Engineer: The target is a DUF736 domain-containing protein from Maritalea myrionectae: MTNEPNIIRFESAEIIGSKGEGRLATLTFDELIFAEPVNSDNEKAPTHQLFANSPRGARVQIGAIWQRENQKGEPYLSITIPQLHFRANLGKAAGQDEQEVQAIIPWNS

The starting binder is a nanobody: QVQLQESGGGLVQPGGSLRLSCAASGSSIRRAALGWYRQPPGKQREWVATISWLGRTKYADSVKGRFAISRDNAKNTVYLQMNDLKPEDTAVYYCNAALLRRQSWGQGTQVTVSS

Predicted complex (target, then binder):
């Protein structure tokens, strides 16, 4: 699971408030990523901060996960990684019924 | 998993008012989009009102100006204030909560508008 490209697994089906671990693979970036929940009363704050390890093992904050709403007003999660100019939605992974397992679906794919 | 229970339905004369409540349990509604739907006798379920997790409201044209949706996250409850009720508002009213890729529905509460 954690080695599959563009999958992130959270520790709980209650994704907001739980840690996640996964792999983001693009043409220029292919690393494990880690989601740490944000404990904030601000509803507009990100739900998670995202981290990856540098080549020499430093933990680097690379971006965030945000709650957004679709055209029907239904909530979903998105990822931003500003230094990569990368944006994605989290969604259902093919063949997976578990809420904890999320596919990383880039906006311009 | 969120569980929803509606209350506040009943029989009311045209022009009257009712306030529906929907208590949620099992999970917080803080991050959910919440809505009210209704099913008139012999018809399909239809959307009535939605309130987003940031508090933005939307209404079906048939109820604009007469109904008001609100939420109280601290009490884990969503409300529908229904004013100036008409016979065509007669329906079973259902509460809905939309969370990440999941929706939950209540059992419904009957509203009857009749003289």
């Amino acid at each position: 699971m954690t080695n599959e490209p563009n999958i992130i697994r959270f520790e709980s089906a209650e994704i907001i408030g739980s840690k996640g671990e996964g792999r983001l693979a693009t043409l220029t970036f292919d690393e494990l990523i880690f989601a740490e929940p944000v404990n904030s009363d601000n509803e507009k704050a990100p739900t998670h901060q995202l981290f990856a390890n540098s080549p020499r093992g430093a933990r680097v904050q690379i971006g965030a996960i945000w709650q957004r709403e679709n055209q029907k007003g239904e909530p979903y999660l998105s990822i931003t990684i500003p230094q990569l100019h990368f944006r994605a939605n989290l969604g259902k992974a093919a063949g997976q019924d578990e809420q904890e397992v999320q596919a990383i679906i880039p906006w311009n794919s | 998993q969120v569980q929803l229970q509606e209350s506040g339905g009943g029989l009311v004369q045209p022009g009257g008012s009712l306030r529906l409540s929907c208590a949620a349990s099992g999970s917080s509604i803080r991050r959910a989009a919440l809505g009210w739907y209704r099913q008139p006798p012999g018809k399909q379920r239809e959307w009535v009102a939605t309130i987003s997790w940031l508090g933005r409201t939307k209404y079906a044209d048939s109820v604009k100006g007469r109904f008001a949706i609100s939420r109280d996250n601290a009490k884990n409850t969503v409300y529908l204030q229904m004013n100036d009720l008409k016979p065509e508002d007669t329906a079973v009213y259902y509460c809905n909560a939309a969370l990440l890729r999941r929706q939950s529905w209540g059992q419904g509460t009957q509203v009857t508008v009749s003289s």

Where do they meet?

Analyst: The site includes the target's loops at A13–I16, S40–P46 and D97–Q99, and strand residues such as Q67–E69 and P75–L77. Numbering is sequential along each chain, with no antibody scheme. Every structure and binding effect here is computed rather than measured. Each trial is compared with the working design, the best so far.

Engineer: What about R31K/S52Y/L100I? In CDR1, R31 packs against target I16 and Q67 and hydrogen-bonds to the E43 backbone and Q67. In CDR2, S52 grazes target E69. In CDR3, L100 rests on target I15, I16, Y76 and L77, with a backbone bond to Q99.

Analyst: That is a large predicted loss. No reliable pose emerges, and the blame cannot be assigned to any one mutation.

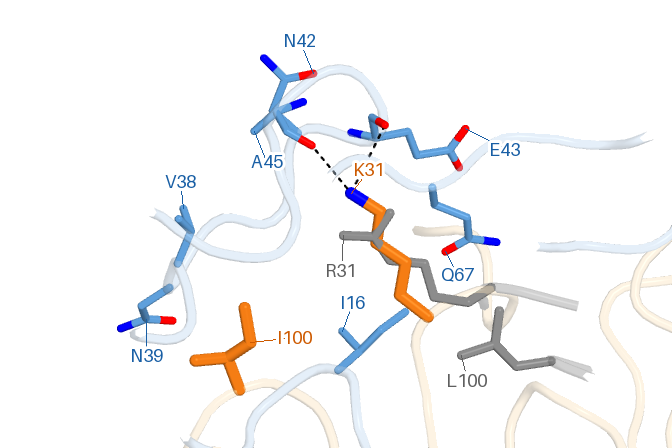
R31K and L100I, with target I16, E43 and Q67 among the residues drawn; old side chains are gray, new ones orange and target residues blue. Only one of the repeated predictions is pictured each time, with dashes for its possible hydrogen bonds; only those that persist from model to model count as bonds in the text.

Engineer: And R31Y alone, replacing the arginine that spans target I16, E43 and Q67?

Analyst: It is strongly disfavored by the calculation, with no dependable pose. A bulky, rigid ring may not fit where the flexible arginine does.

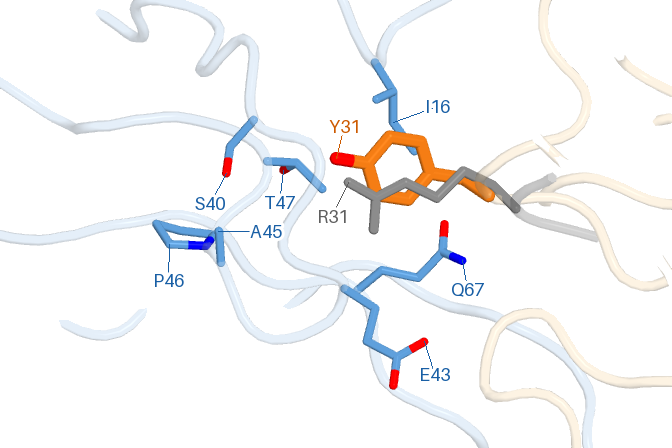
R31Y with target I16, E43, T47 and Q67.

Engineer: S52 only brushes target E69. What does S52D do?

Analyst: It ranks about the same, so the working design stays. The nanobody docks differently, with D52 near the like charge of target E14, so this says little about aspartate in the original pose.

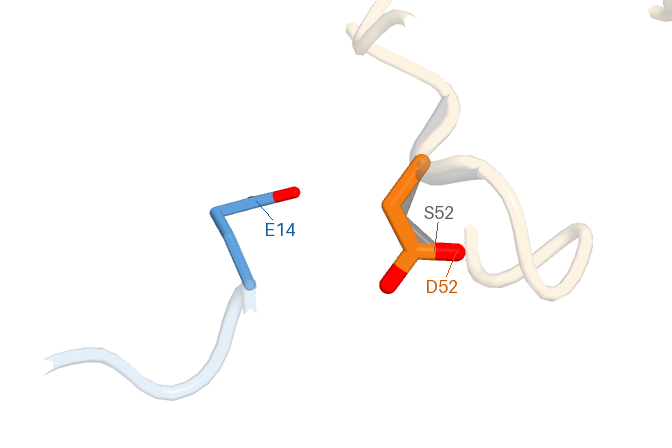
S52D and target E14, with the old binder laid onto the new pose.

Engineer: How about R31H, at the position touching target I16, E43 and Q67?

Analyst: It is predicted to be harmless, though not enough to be adopted. Histidine loses the bond to the target's E43 backbone, but keeps the packing and backbone bond at Q67, stays on I16, and adds a hydrogen bond to Q67. A compact polar ring can apparently stand in without a full positive charge.

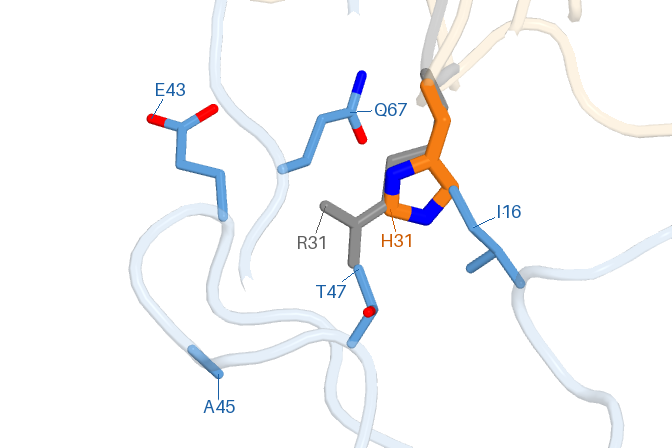
R31H with target I16, E43 and Q67.

Engineer: W53 in CDR2 lies against target E43 and Q67. What happens with W53M?

Analyst: It is less likely to bind, by the model, and its placement is uncertain. Flexible methionine may be a poor substitute for a flat aromatic face.

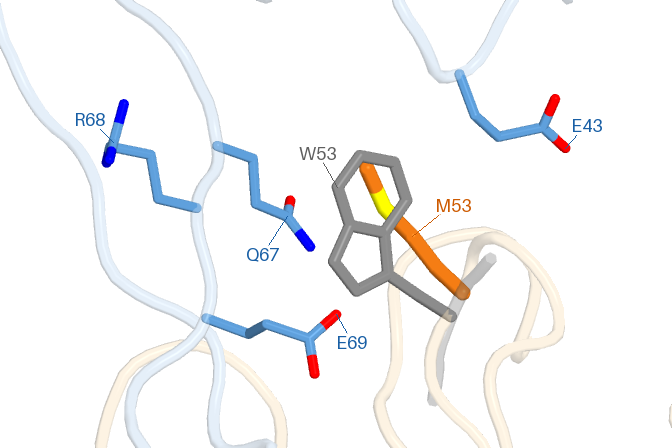
W53M with target E43, Q67, R68 and E69.

Engineer: Take S52P/R56K/L100N. S52 skims target E69, R56 forms a salt bridge with it, and L100 sits on the target's I15, I16, Y76 and L77.

Analyst: The ranking hardly moves, and none is kept. The pose changes: P52 grazes target E14, K56 has no lasting contact, and N100 packs against target N39 and hydrogen-bonds to D41 and the S40 backbone. This does not show that the original pose tolerates these mutations.

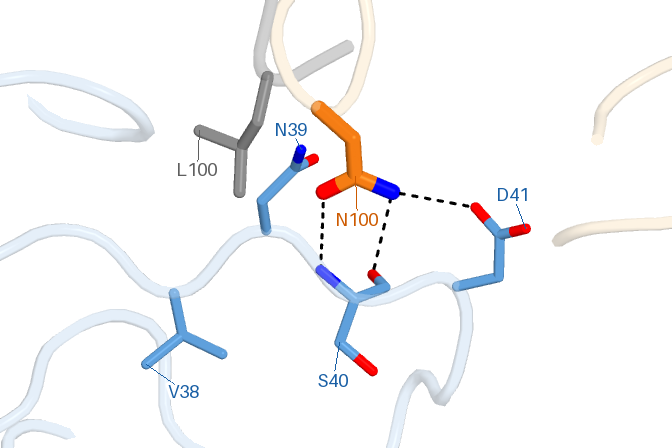
L100N with target V38, N39, S40 and D41, the old binder laid onto the new pose.

Engineer: A33 in CDR1 makes only faint contact with target G73 and P75. What about A33L?

Analyst: It is favored by the calculation and enters the working design. Leucine packs against target G73 and E74, probably filling space alanine leaves empty. Binder R31 gains a hydrogen bond to target Q67, while binder S27 loses its bond to target E14.

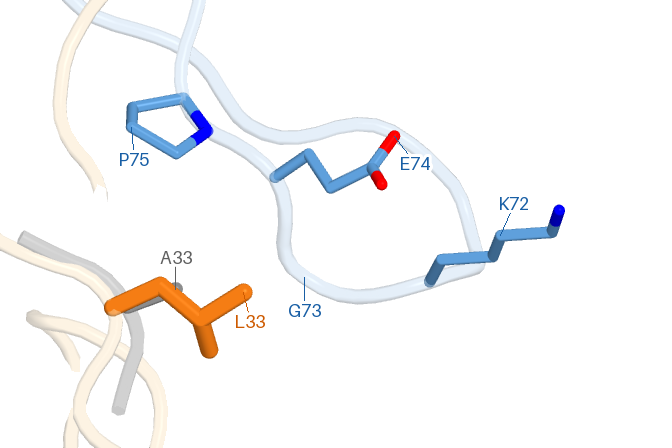
A33L with target K72, G73, E74 and P75.

Engineer: L100 now touches target I16, Y76 and L77, with its backbone bonded to Q99. How does L100K fare?

Analyst: It is predicted to be very harmful, and no trustworthy pose is found. The likely cost is putting a charge into a hydrophobic patch.

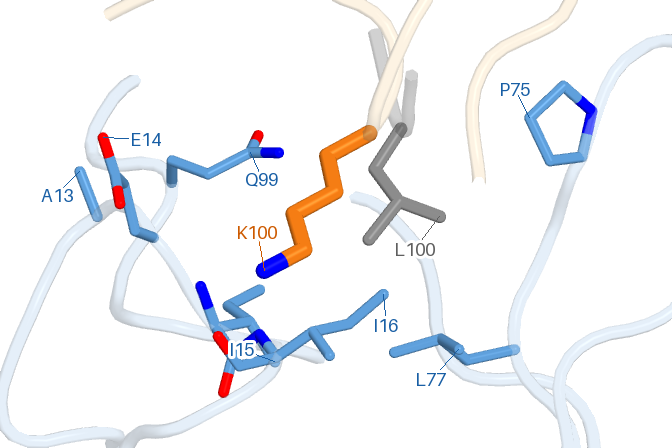
L100K with target I15, I16, L77 and Q99, the variant laid onto the earlier design's pose.

Engineer: And W53S? The tryptophan currently packs against target E43 and Q67 and hydrogen-bonds to E69.

Analyst: It ranks worse. Serine hydrogen-bonds to target Q67 and E69, but the ring's packing is gone, as is the new bond from binder R31 to target Q67. Polar contacts, including some gained elsewhere, do not seem to repay the lost aromatic surface.

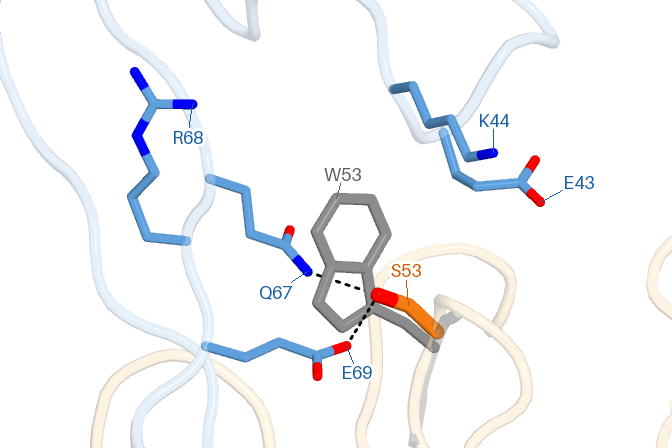
W53S with target E43, Q67 and E69.

Engineer: L33 leans on target G73 and E74. What does L33F do?

Analyst: It brings a large predicted loss. The ring lies against target E69 and P75 instead. Binder S52 loses a hydrogen bond to target E69, and binder R31 loses packing and a bond at target Q67, shifting toward P46 and T47. Phenylalanine seems too bulky to leave its neighbours undisturbed.

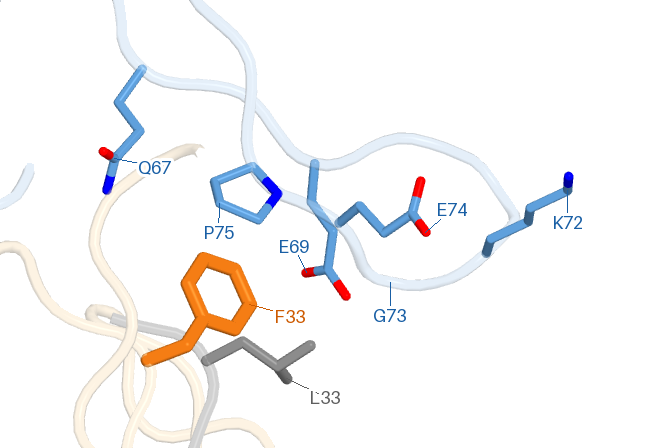
L33F with target E69, G73, E74 and P75.

Engineer: R101 in CDR3 packs against target K92 and hydrogen-bonds to Q99. What about R101Y?

Analyst: The calculation is indifferent, so arginine stays. Tyrosine contacts target I15, Q99 and Q102, and hydrogen-bonds to Q102 and the L90 backbone. Meanwhile binder L99 leaves target I16 and P75, and binder L100 loses its backbone bond to target Q99. The changes may cancel.

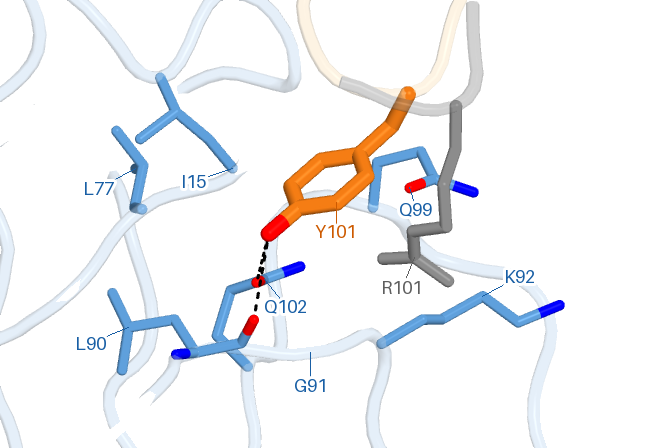
R101Y with target I15, L90, K92, Q99 and Q102.

Engineer: R31 now packs against target I16, E43 and Q67, and hydrogen-bonds to Q67 and the backbones of E43 and A45. How does R31V compare?

Analyst: It is far less likely to bind, by the model. Valine keeps only the packing on target I16 and the backbone bond to Q67, and binder L54 and L99 lose contacts too. Unlike arginine or histidine, it is short and has no side-chain hydrogen bonds to offer, which probably matters here.

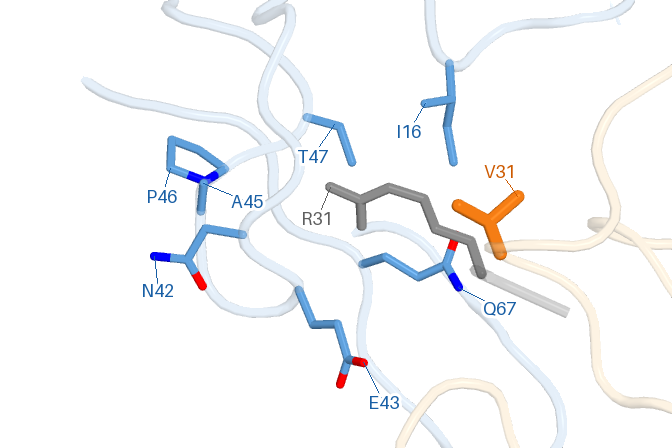
R31V with target I16, E43, A45 and Q67.

Engineer: What about L100F, where leucine meets target I16, Y76 and L77 and bonds through its backbone to Q99?

Analyst: It is predicted to be helpful and joins A33L in the working design. Phenylalanine packs against target I15, Y76, L77, L90 and Q102, suggesting that a larger nonpolar side chain fills this patch better. The backbone bond to target Q99 passes to binder R101, though a few contacts elsewhere are lost.

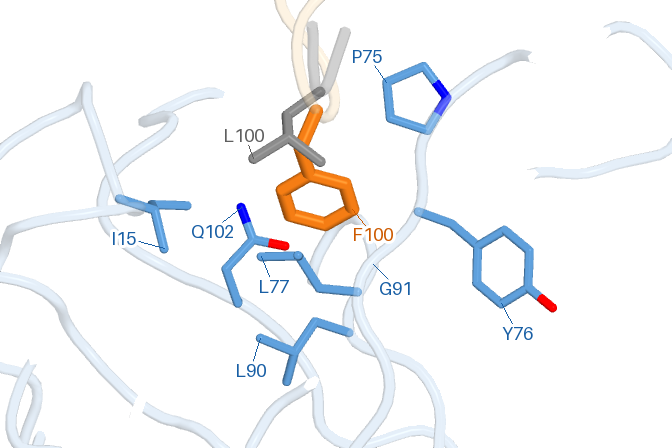
L100F with target I15, Y76, L77, L90 and Q102.

Engineer: W53 at this point touches target E43, Q67 and R68 and hydrogen-bonds to E69. And W53F?

Analyst: It ranks better and is carried forward. Phenylalanine gives up the hydrogen bond but packs against all four target residues. Binder L54 settles onto target K44 and E69, and binder R30 bonds to the target's D41 backbone, while bonds to target A13 and E14 are lost. The smaller ring may let CDR2 sit more snugly while keeping the flat face that methionine and serine lack.

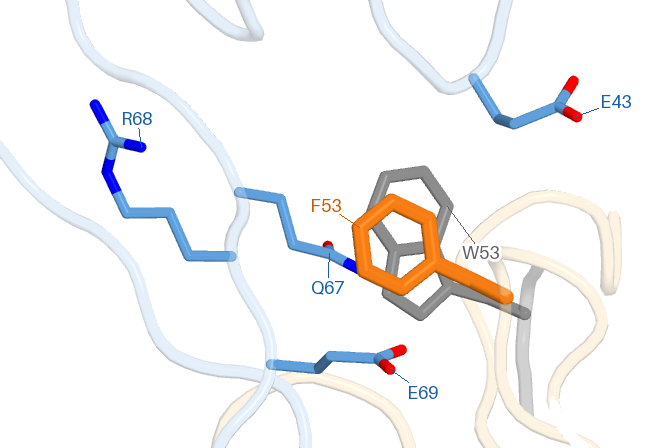
W53F with target E43, Q67, R68 and E69.

Engineer: S52 now hydrogen-bonds to target E69. What happens with S52N?

Analyst: It is disfavored by the calculation. Asparagine keeps that bond and adds packing against target E69, but binder F53 comes off target Q67 and R68, and binder L54 comes off E69. In this pose the extra bulk probably displaces its neighbours, outweighing bonds gained elsewhere.

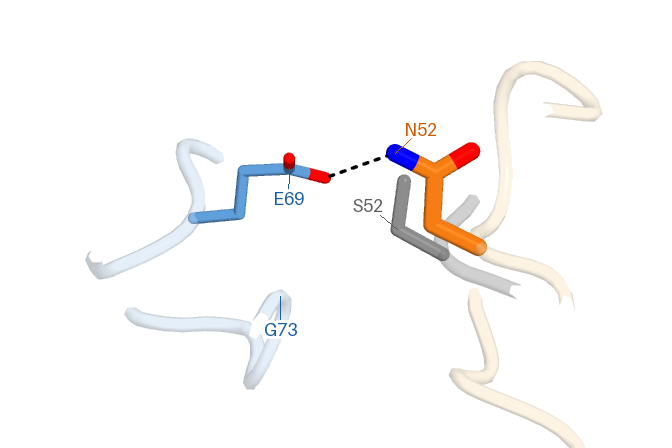
S52N with target E69 and G73.

Engineer: R102 in CDR3 lies against target A13 and E14 and forms a salt bridge with E14. How about R102L?

Analyst: It is predicted to be neutral and is not adopted. Leucine retains only the packing against target E14, while binder S27 hydrogen-bonds to that glutamate. The salt bridge appears dispensable.

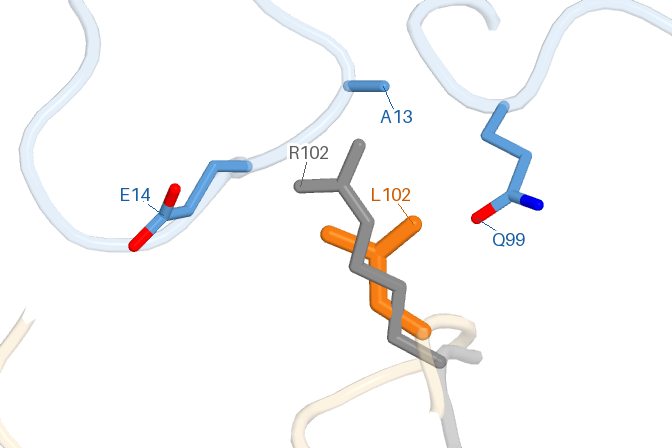
R102L with target A13, E14 and Q99.

Engineer: And A32Y/R56T/R102L? A32 in CDR1 has no consistent target contact, R56 forms a salt bridge with target E69, and R102 has its bridge to target E14 and packing on A13 and E14.

Analyst: Together they give a predicted gain, and all three are kept. Y32 packs against and hydrogen-bonds to target E14. T56 hydrogen-bonds to target E69. L102 rests on target A13 and E14, with a backbone bond to Q99. Binder R30 gains a salt bridge to target D41, while binder L33 leaves target G73 and E74. Tyrosine's new contacts are a plausible cause, but only R102L has a trial of its own, where it is neutral, so the credit stays with the combination.

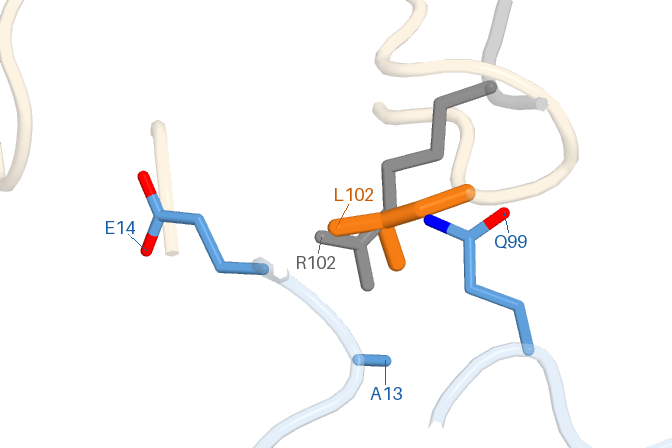
R102L with target A13, E14 and Q99.

Engineer: Which design comes out best overall?

Analyst: The one carrying A32Y/A33L/W53F/R56T/L100F/R102L. It ranks far better than the start, with a confidently predicted interface: QVQLQESGGGLVQPGGSLRLSCAASGSSIRRYLLGWYRQPPGKQREWVATISFLGTTKYADSVKGRFAISRDNAKNTVYLQMNDLKPEDTAVYYCNAALFRLQSWGQGTQVTVSS

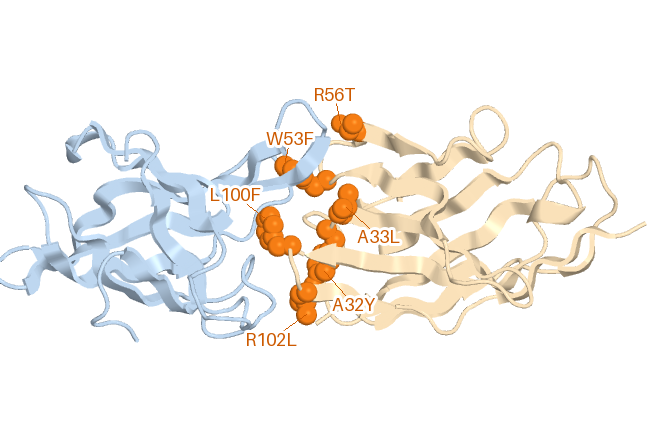
The whole final complex, with the target pale blue, the binder pale orange and side chains that differ from the start as orange spheres.

Engineer: So what does this target want from a binder?

Analyst: The predictions favor an interface carried by binder positions 31, 53 and 100. At 31, they favor arginine, packing against target I16, E43 and Q67 and hydrogen-bonding to Q67 and the E43–P46 backbone, with histidine tolerated in the starting design. At 53, they favor an aromatic ring against target E43, Q67 and R68, preferably phenylalanine. At 100, they favor a large hydrophobe, again phenylalanine, on target I15, I16, P75, Y76 and L77.

Around these, they favor a small serine at 52, bonded to target E69, and leucine at 33, although its direct contacts do not persist. The acidic target residues need not all be met by charges: binder R30 pairs with D41 and E43, but neutral Y32 and T56, supported only in combination, hydrogen-bond to E14 and E69. Binder positions 101 and 102 appear more forgiving.

The predictions argue against tyrosine or valine at 31, methionine or serine at 53, lysine at 100, and the added bulk of phenylalanine at 33 or asparagine at 52, where a new contact comes at the neighbours' expense.